The target is a cupin domain-containing protein from Streptomyces.

Target sequence: MTASADGPAARARRAAGPVRKFGRPLAEGVTLNDLVLPRAIGKDMPFTLNTAVVEAGAELPLHSHPQHEIWVVSTGRGVLVRGEETFPIGEGDVVLFESGIEHHLTNTGADELRLVSVYWGDTC

Starting binder sequence: MTRSEALERLFEQLRLFAQAEDIDLGDIEARFKALAKKAANGEAFTEEDKAQLAKDVRRLFDDD

The predicted pose of the binder on its target:
């Protein structure tokens, strides 16, 4: 019995909601959007997908975490400090952060810097 | 973990996101696979590769 033409996966998404987006401020001028996939599609994924928006002149402060993380920059440019390295990043750059490595990003452009990020715990 | 393995994990998450949002990837999936293979072979991404990757990611997440 269903009130719509949707299959079970579509009904599960409606019951749990669509991809759930949790915008939260990380720092002044920096917004993170956690993207939680519907369970019927995401199925106990150990990965966390998010997007980040860094306003012009803002910075994602120096931090580290035990999760591995990979970024793709989709818009804008900035300067990245990763461990002891400092280098520019821009559109289409892919950056890997291994567990525990400190990183700090400054948006050196005139427009928003946008990136997508996936991070996960190191379990084996 | 290698950069190639991490990149494959990222592209899989993007594919699952597109599925959840009913986004037709079209040629994007083939381009992601090609980039992952390039990384596995130790090949650097060209400027064209980077420009296209940024465009593909914007298509998935930007509302423009």
């Amino acid at each position: 019995m269903t009130a719509s033409a949707d299959g079970p996966a579509a009904r599960a998404r409606r019951a749990a909601g669509p991809v759930r987006k949790f915008g939260r401020p990380l720092a002044e001028g920096v917004t993170l959007n956690d993207l939680v996939l519907p369970r019927a599609i995401g199925k106990d994924m150990p990965f966390t997908l998010n997007t980040a928006v860094v306003e012009a002149g803002a910075e994602l402060p120096l931090h580290s975490h035990p999760q591995h993380e990979i970024w793709v920059v989709s818009t804008g440019r900035g300067v990245l400090v990763r461990g002891e390295e400092t280098f520019p990043i821009g559109e289409g750059d892919v950056v890997l952060f291994e567990s525990g490595i400190e990183h700090h990003l400054t948006n050196t452009g005139a427009d928003e810097l946008r990136l997508v990020s996936v991070y996960w715990g190191d379990t084996c | 973990m290698t950069r190639s393995e991490a990149l494959e994990r990222l592209f899989e998450q993007l594919r699952l996101f597109a599925q959840a949002e009913d986004i037709d990837l079209g040629d994007i999936e083939a381009r992601f696979k090609a980039l992952a293979k390039k990384a596995a072979n130790g090949e650097a991404f060209t400027e064209e590769d980077k420009a296209q990757l940024a465009k593909d990611v914007r298509r998935l997440f930007d509302d423009d």

All structures and outcomes described here are computational predictions, and none has been tested by experiment.

In the first step, the binder takes on Leu10Ser and Leu16Asn, and its engagement with the target is predicted to be severely impaired. In the starting design, both leucines project from helix 1, Leu10 onto target Ile70, Val72 and Val118, and Leu16 onto target Leu37, Ile41 and Met45. The variant cannot be placed reliably on the target. Small polar side chains probably cover these nonpolar patches poorly, although the two effects cannot be separated. The starting design remains the incumbent.

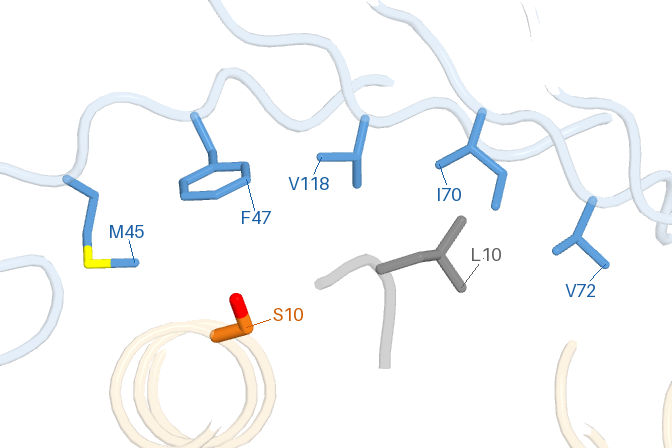
Leu10Ser, with the variant laid onto the earlier design's pose near target Ile70, Val72 and Val118; in the close-ups, the old side chain is gray, the new one orange and target residues blue. In every panel, a dashed line is a polar contact in that particular model; some don't hold up in repeat predictions, and the text doesn't count them.

The Lys50Arg variant is computed to be affinity-neutral. Binder Lys50, in helix 3, lies against target Gly92 and forms a salt bridge with target Asp93. Arginine keeps these interactions and also rests against Asp93, so either positive side chain appears to serve. The mutation is not retained.

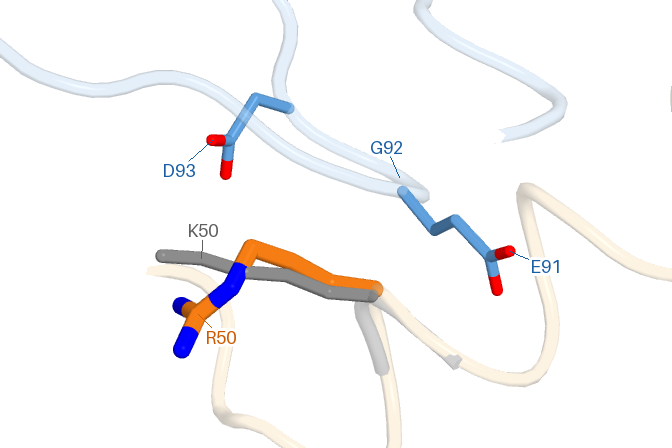
Lys50Arg beside target Glu91, Gly92 and Asp93.

Per the model, Arg9Tyr with Ala54Tyr probably lowers affinity sharply. In the incumbent, Arg9 lies along target Phe47 and Trp120, while Ala54 sits against target Ser74 and Glu91. No dependable bound arrangement emerges for the variant. A tyrosine ring may not fit where a methyl group meets the target, but the loss of arginine could also contribute. Both mutations are discarded.

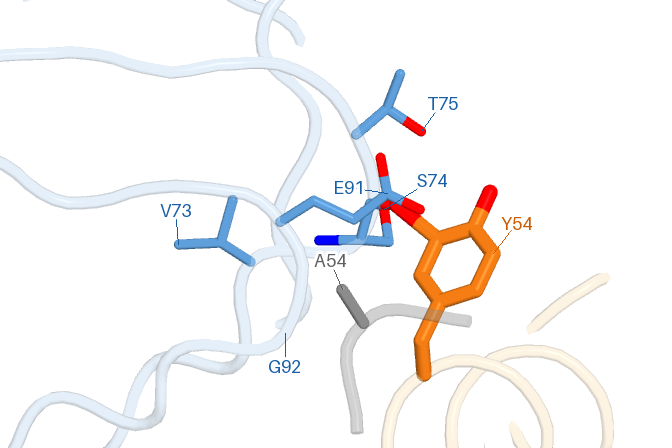
Ala54Tyr near target Val73, Ser74, Glu91 and Gly92.

The Leu10Arg, Ala20Val mutant is expected to bind far less avidly than the incumbent. Its position on the target is uncertain, so new contacts cannot be assigned. Arginine introduces a charge where binder Leu10 meets target Ile70, Val72 and Val118, and valine adds branching where binder Ala20 touches target Pro38. As in the first step, losing the nonpolar leucine is a plausible cause, though it is not isolated. Neither mutation is kept.

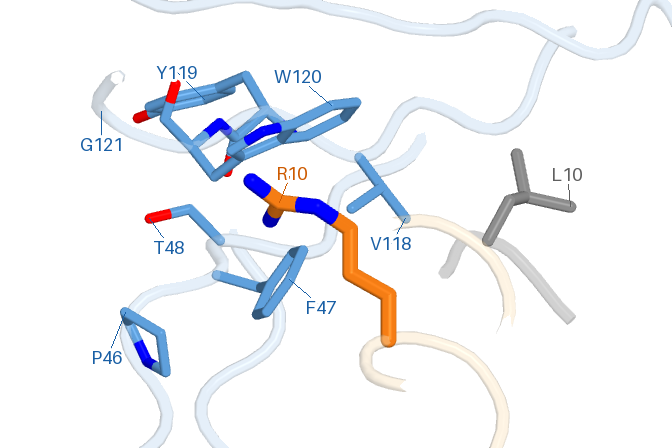
Leu10Arg, with the variant laid onto the earlier design's pose, near target Phe47, Val118 and Trp120.

If the binder takes on Arg9Tyr and Leu53Tyr, its predicted engagement is greatly weakened. Tyr9 keeps the arginine's contacts with target Phe47 and Trp120, and Tyr53 extends from the leucine's partner, target Val72, to Gly92 and Val94. Elsewhere, binder Ala6 loses target Trp120 and binder Leu7 loses target Ile70, while binder Glu21 and Val57 gain contacts. These shifts do not readily explain so large a decline. The incumbent stands.

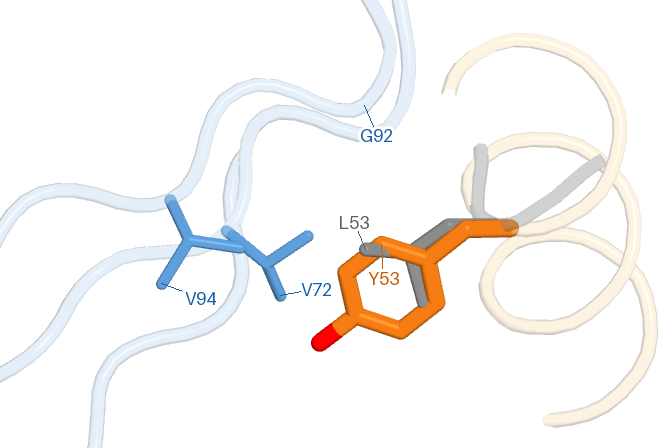
Leu53Tyr with target Val72, Gly92 and Val94.

In the modelled complex, Gln13Ala is an affinity-enhancing change. At this helix 1 position, alanine reaches the same target residues as glutamine, Phe47 and Val118, without bringing a polar amide to a hydrophobic surface. The smaller side chain may also let the helix settle differently: binder Glu12 now meets target Met45, binder Leu16 meets target Phe47, and binder Glu21 hydrogen-bonds to the backbone of target Val19. The gain comes even though binder Ala6, Leu7 and Arg9 lose contact with target Trp120, Ile70 and Phe47, respectively. This variant becomes the incumbent.

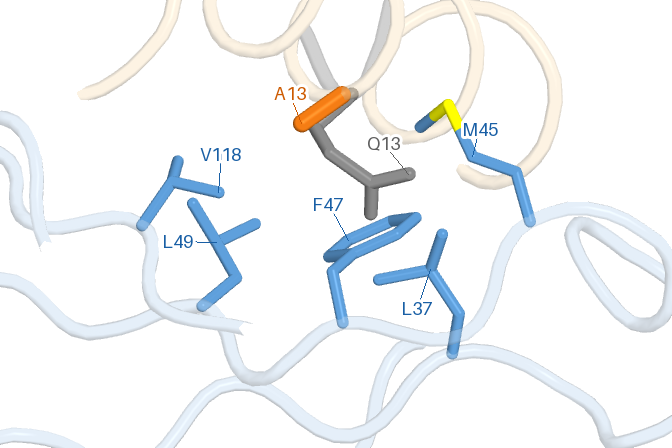
Gln13Ala among target Met45, Phe47, Leu49 and Val118.

According to the model, Arg3Phe with Asp62Phe probably boosts affinity. Binder Arg3, in helix 1, only grazes target Val94, whereas Phe3 rests against it. In the loop after helix 3, Asp62 gives up its salt bridge with target Arg114, and Phe62 spreads across target Thr51, Ser74, Arg114 and Val116. The backbone of binder Met1 also gains a hydrogen bond to target Glu98, and binder Ala6 returns to target Trp120. Added nonpolar burial plausibly outweighs the lost ion pair, although neither ring can be credited alone. Both mutations join Gln13Ala in the new incumbent.

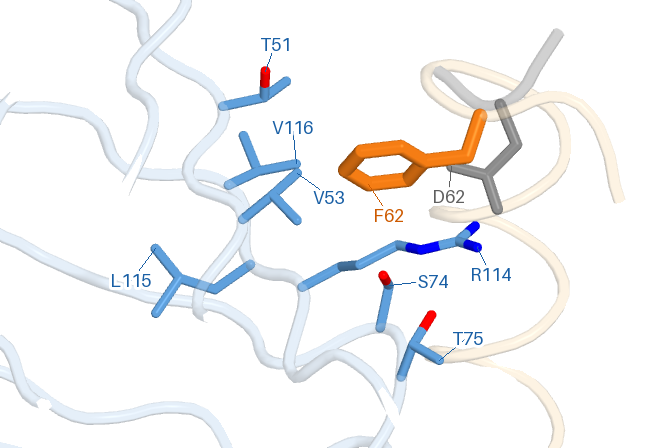
Asp62Phe with target Thr51, Ser74, Arg114 and Val116.

The Met1Asp mutant is expected to bind about as well as the incumbent. At the binder's N-terminus, Met1 touches target His68 and Trp120 and hydrogen-bonds through its backbone to target Glu98. Asp1 makes no persistent contact, though binder Thr2 now lies against Glu98. The methionine's contacts therefore seem dispensable, but the mutation is not adopted.

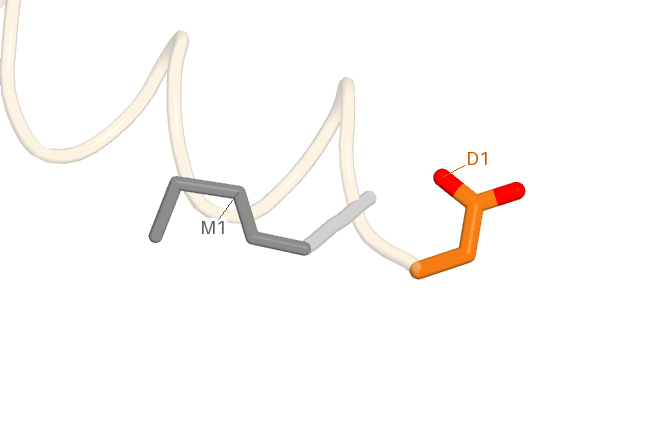
Met1Asp, with the old binder laid onto the new pose and no target residue close enough to be drawn.

With Glu12Val and Leu14Met in helix 1, engagement with the target is predicted to be preserved. Valine touches target Met45 as the glutamate does. Binder Leu14 only brushes target Leu49 and Val116, and methionine finds no stable partner. A salt bridge appears between binder Glu21 and target Lys21 without evident benefit. Both mutated positions seem peripheral, and the incumbent is unchanged.

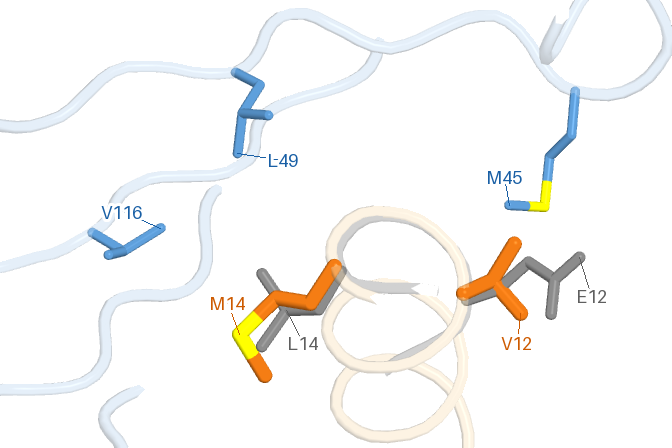
Glu12Val and Leu14Met near target Met45, Leu49 and Val116.

The Val57Met, Arg58Thr variant is affinity-neutral in the computed complex. In helix 3, methionine takes over the valine's contacts with target Val72, Ser74 and Val116. Threonine lacks the arginine's salt bridge to target Glu91 but still hydrogen-bonds with Ser74. Binder Leu7 and Phe17 also lose touch with target Val94 and Leu35, respectively. The salt bridge appears nonessential, at least alongside Met57. The pair is not carried forward.

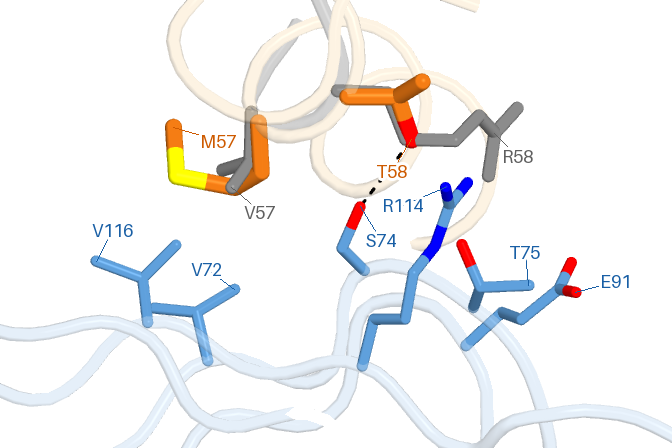
Val57Met and Arg58Thr with target Val72, Ser74, Glu91 and Val116.

Per the model, Val57Ser probably leaves affinity much as it is. Serine exchanges the valine's packing against target Val72, Ser74 and Val116 for a hydrogen bond to Ser74, which may compensate. Binder Arg58 comes near the similarly charged target Arg114, and binder Phe17 and Ala20 lose target Leu35 and Pro38, with little net effect. The incumbent keeps Val57.

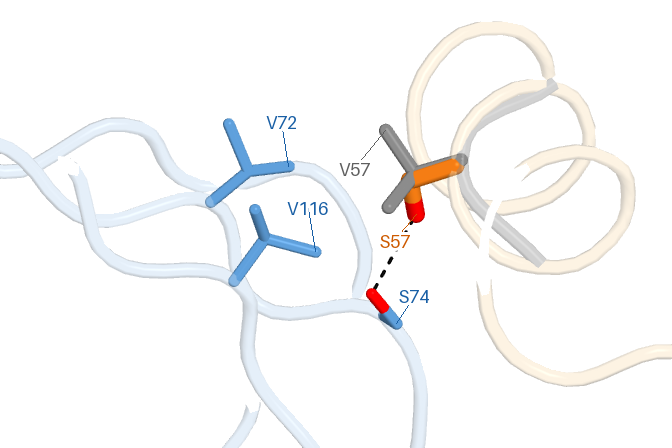
Val57Ser with target Val72, Ser74 and Val116.

The Phe17Met mutant should, by prediction, bind much as the incumbent does. The helix 1 phenylalanine spans target Val19, Leu35 and Leu49, whereas methionine reaches only Leu49. A flexible hydrophobic side chain seems sufficient here despite its smaller footprint. Phe17 stays.

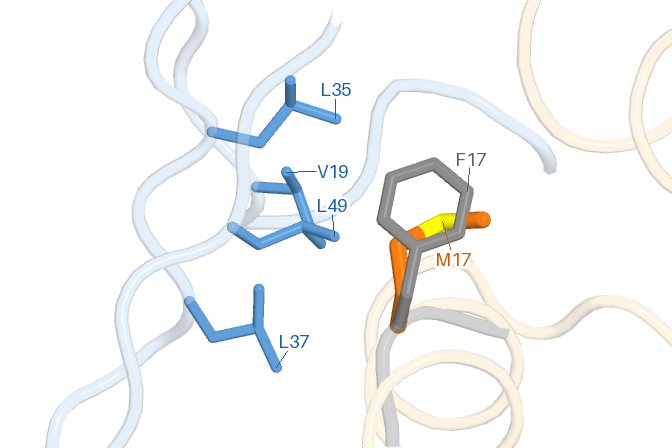
Phe17Met near target Val19, Leu35, Leu37 and Leu49.

If the binder acquires Phe3Trp and Leu53Tyr, its modelled engagement is heavily impaired. Both new rings reach further: Trp3 adds target Leu96 to Val94, and Tyr53 adds target Val94 to Val72. Meanwhile, binder Met1 loses its hydrogen bond to target Glu98, binder Ala6 leaves target Trp120, and binder Arg58 approaches target Arg114. Leu53Tyr has now accompanied a large decline with different partner mutations, which suggests that it crowds the interface, although it has not been tried alone. Both mutations are dropped.

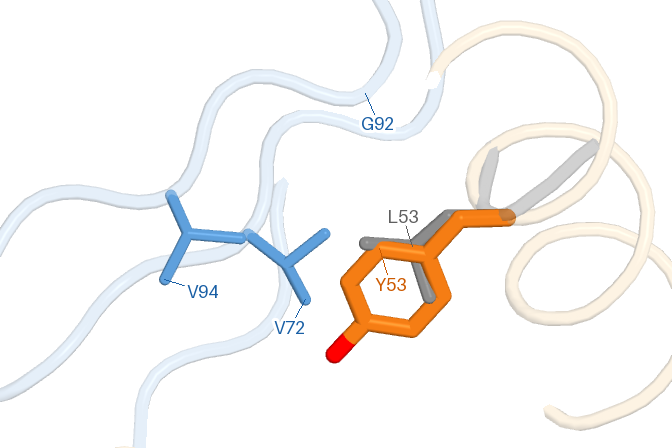
Leu53Tyr beside target Val72, Gly92 and Val94.

In complex with the target, Ala13Phe is predicted to be an affinity-reducing change. The ring retains the alanine's contacts with target Phe47 and Val118 and adds Met45 and Trp120, but binder Ala6 no longer reaches Trp120. Alanine thus outperforms both a larger polar residue and a larger nonpolar one, suggesting that limited space matters here. Ala13 is retained.

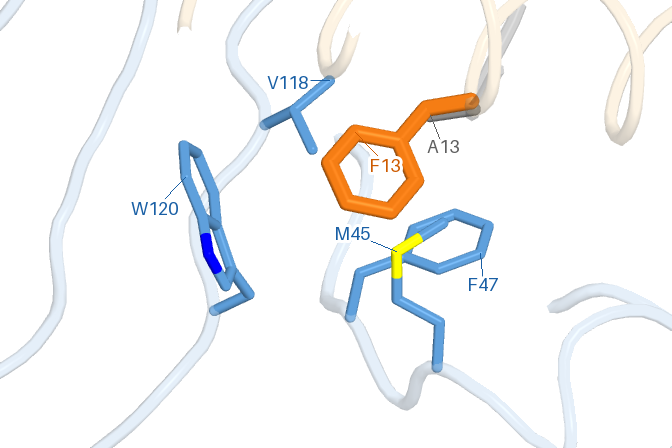
Ala13Phe among target Met45, Phe47, Val118 and Trp120.

The model indicates that Ala54Ser probably does not alter affinity appreciably. Binder Ala54 sits against target Ser74 and Glu91. Serine keeps the Glu91 contact and hydrogen-bonds to the Ser74 backbone, a bond that may only repay the cost of taking its hydroxyl out of water. The mutation is not taken up.

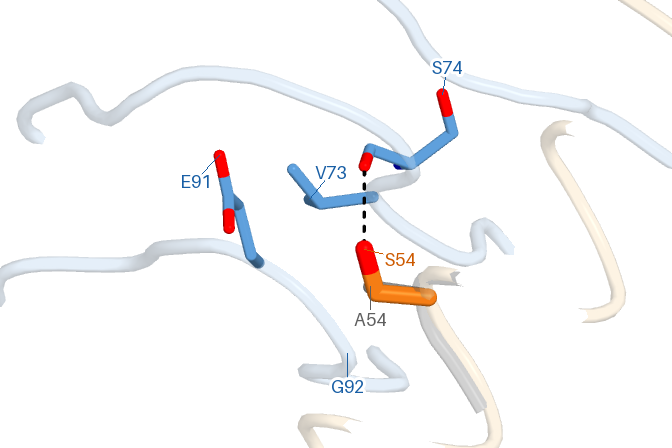
Ala54Ser near target Val73, Ser74, Glu91 and Gly92.

The Phe45Trp, Ala54Gly mutant is expected to bind about as avidly as the incumbent. In the binder loop before helix 3, Trp45 makes fuller contact with target Val94, which Phe45 scarcely reaches. Gly54 only skims target Val73, Ser74, Glu91 and Gly92. Binder Leu10 and Leu53 gain target Val94 and Gly92, respectively, while binder Arg58 nears target Arg114. The effects may be small or may cancel, and neither mutation is kept.

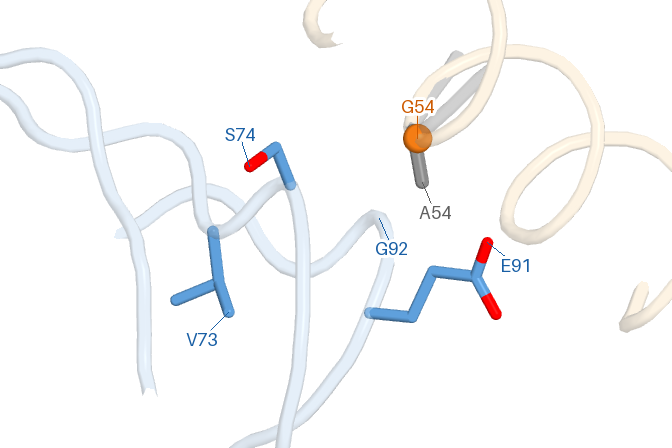
Ala54Gly beside target Val73, Ser74, Glu91 and Gly92.

If the binder takes on Glu21Asp, its engagement is predicted to be maintained. Binder Glu21, in helix 1, lies against target Val19 and hydrogen-bonds to its backbone. The shorter aspartate keeps the contact but loses the bond, which apparently contributes little. The incumbent remains.

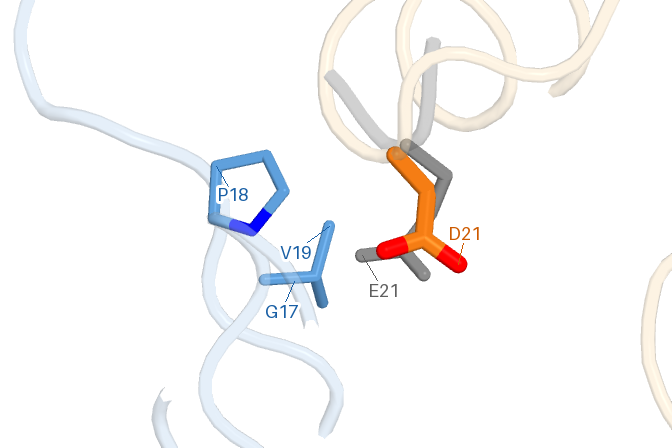
Glu21Asp near target Gly17, Pro18 and Val19.

The best design overall carries Arg3Phe, Gln13Ala and Asp62Phe. It is predicted to bind far better than the starting design, and its interface is modelled with confidence.

Final binder sequence: MTFSEALERLFEALRLFAQAEDIDLGDIEARFKALAKKAANGEAFTEEDKAQLAKDVRRLFFDD

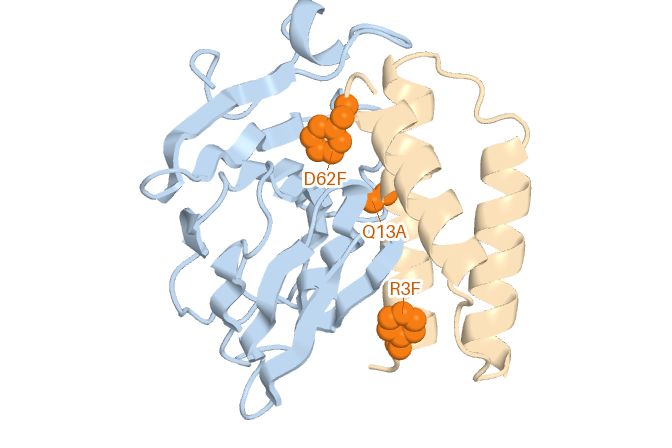
The whole final complex, with the target pale blue, the binder pale orange and the side chains that differ from the start as orange spheres.

The predictions favor a binder whose helices 1 and 3 cover the target's largely hydrophobic strands with nonpolar side chains of suitable size. The clearest preference is for alanine at binder position 13, facing target Phe47 and Val118. Phenylalanines at binder positions 3 and 62 are favored as a pair, one on target Val94 and the other across target Thr51, Ser74, Arg114 and Val116. The evidence from paired mutations supports keeping leucine at binder position 10 (on target Ile70, Val72 and Val118), position 16 (on Ile41 and Phe47) and position 53 (on Val72). Binder Phe61 also covers target Leu35, Leu49, Thr51 and Val116, but is never varied.

Elsewhere the model is more permissive. Binder position 54 accepts small residues, position 17 phenylalanine or methionine, position 57 valine, methionine or serine, and position 50 either lysine or arginine opposite target Asp93. Additional hydrogen bonds or salt bridges do not by themselves improve predicted binding. The model disfavors bulk at binder position 13 and, less certainly because these mutations never appear alone, polar or charged residues at positions 10 and 16 and tyrosine at positions 9, 53 and 54.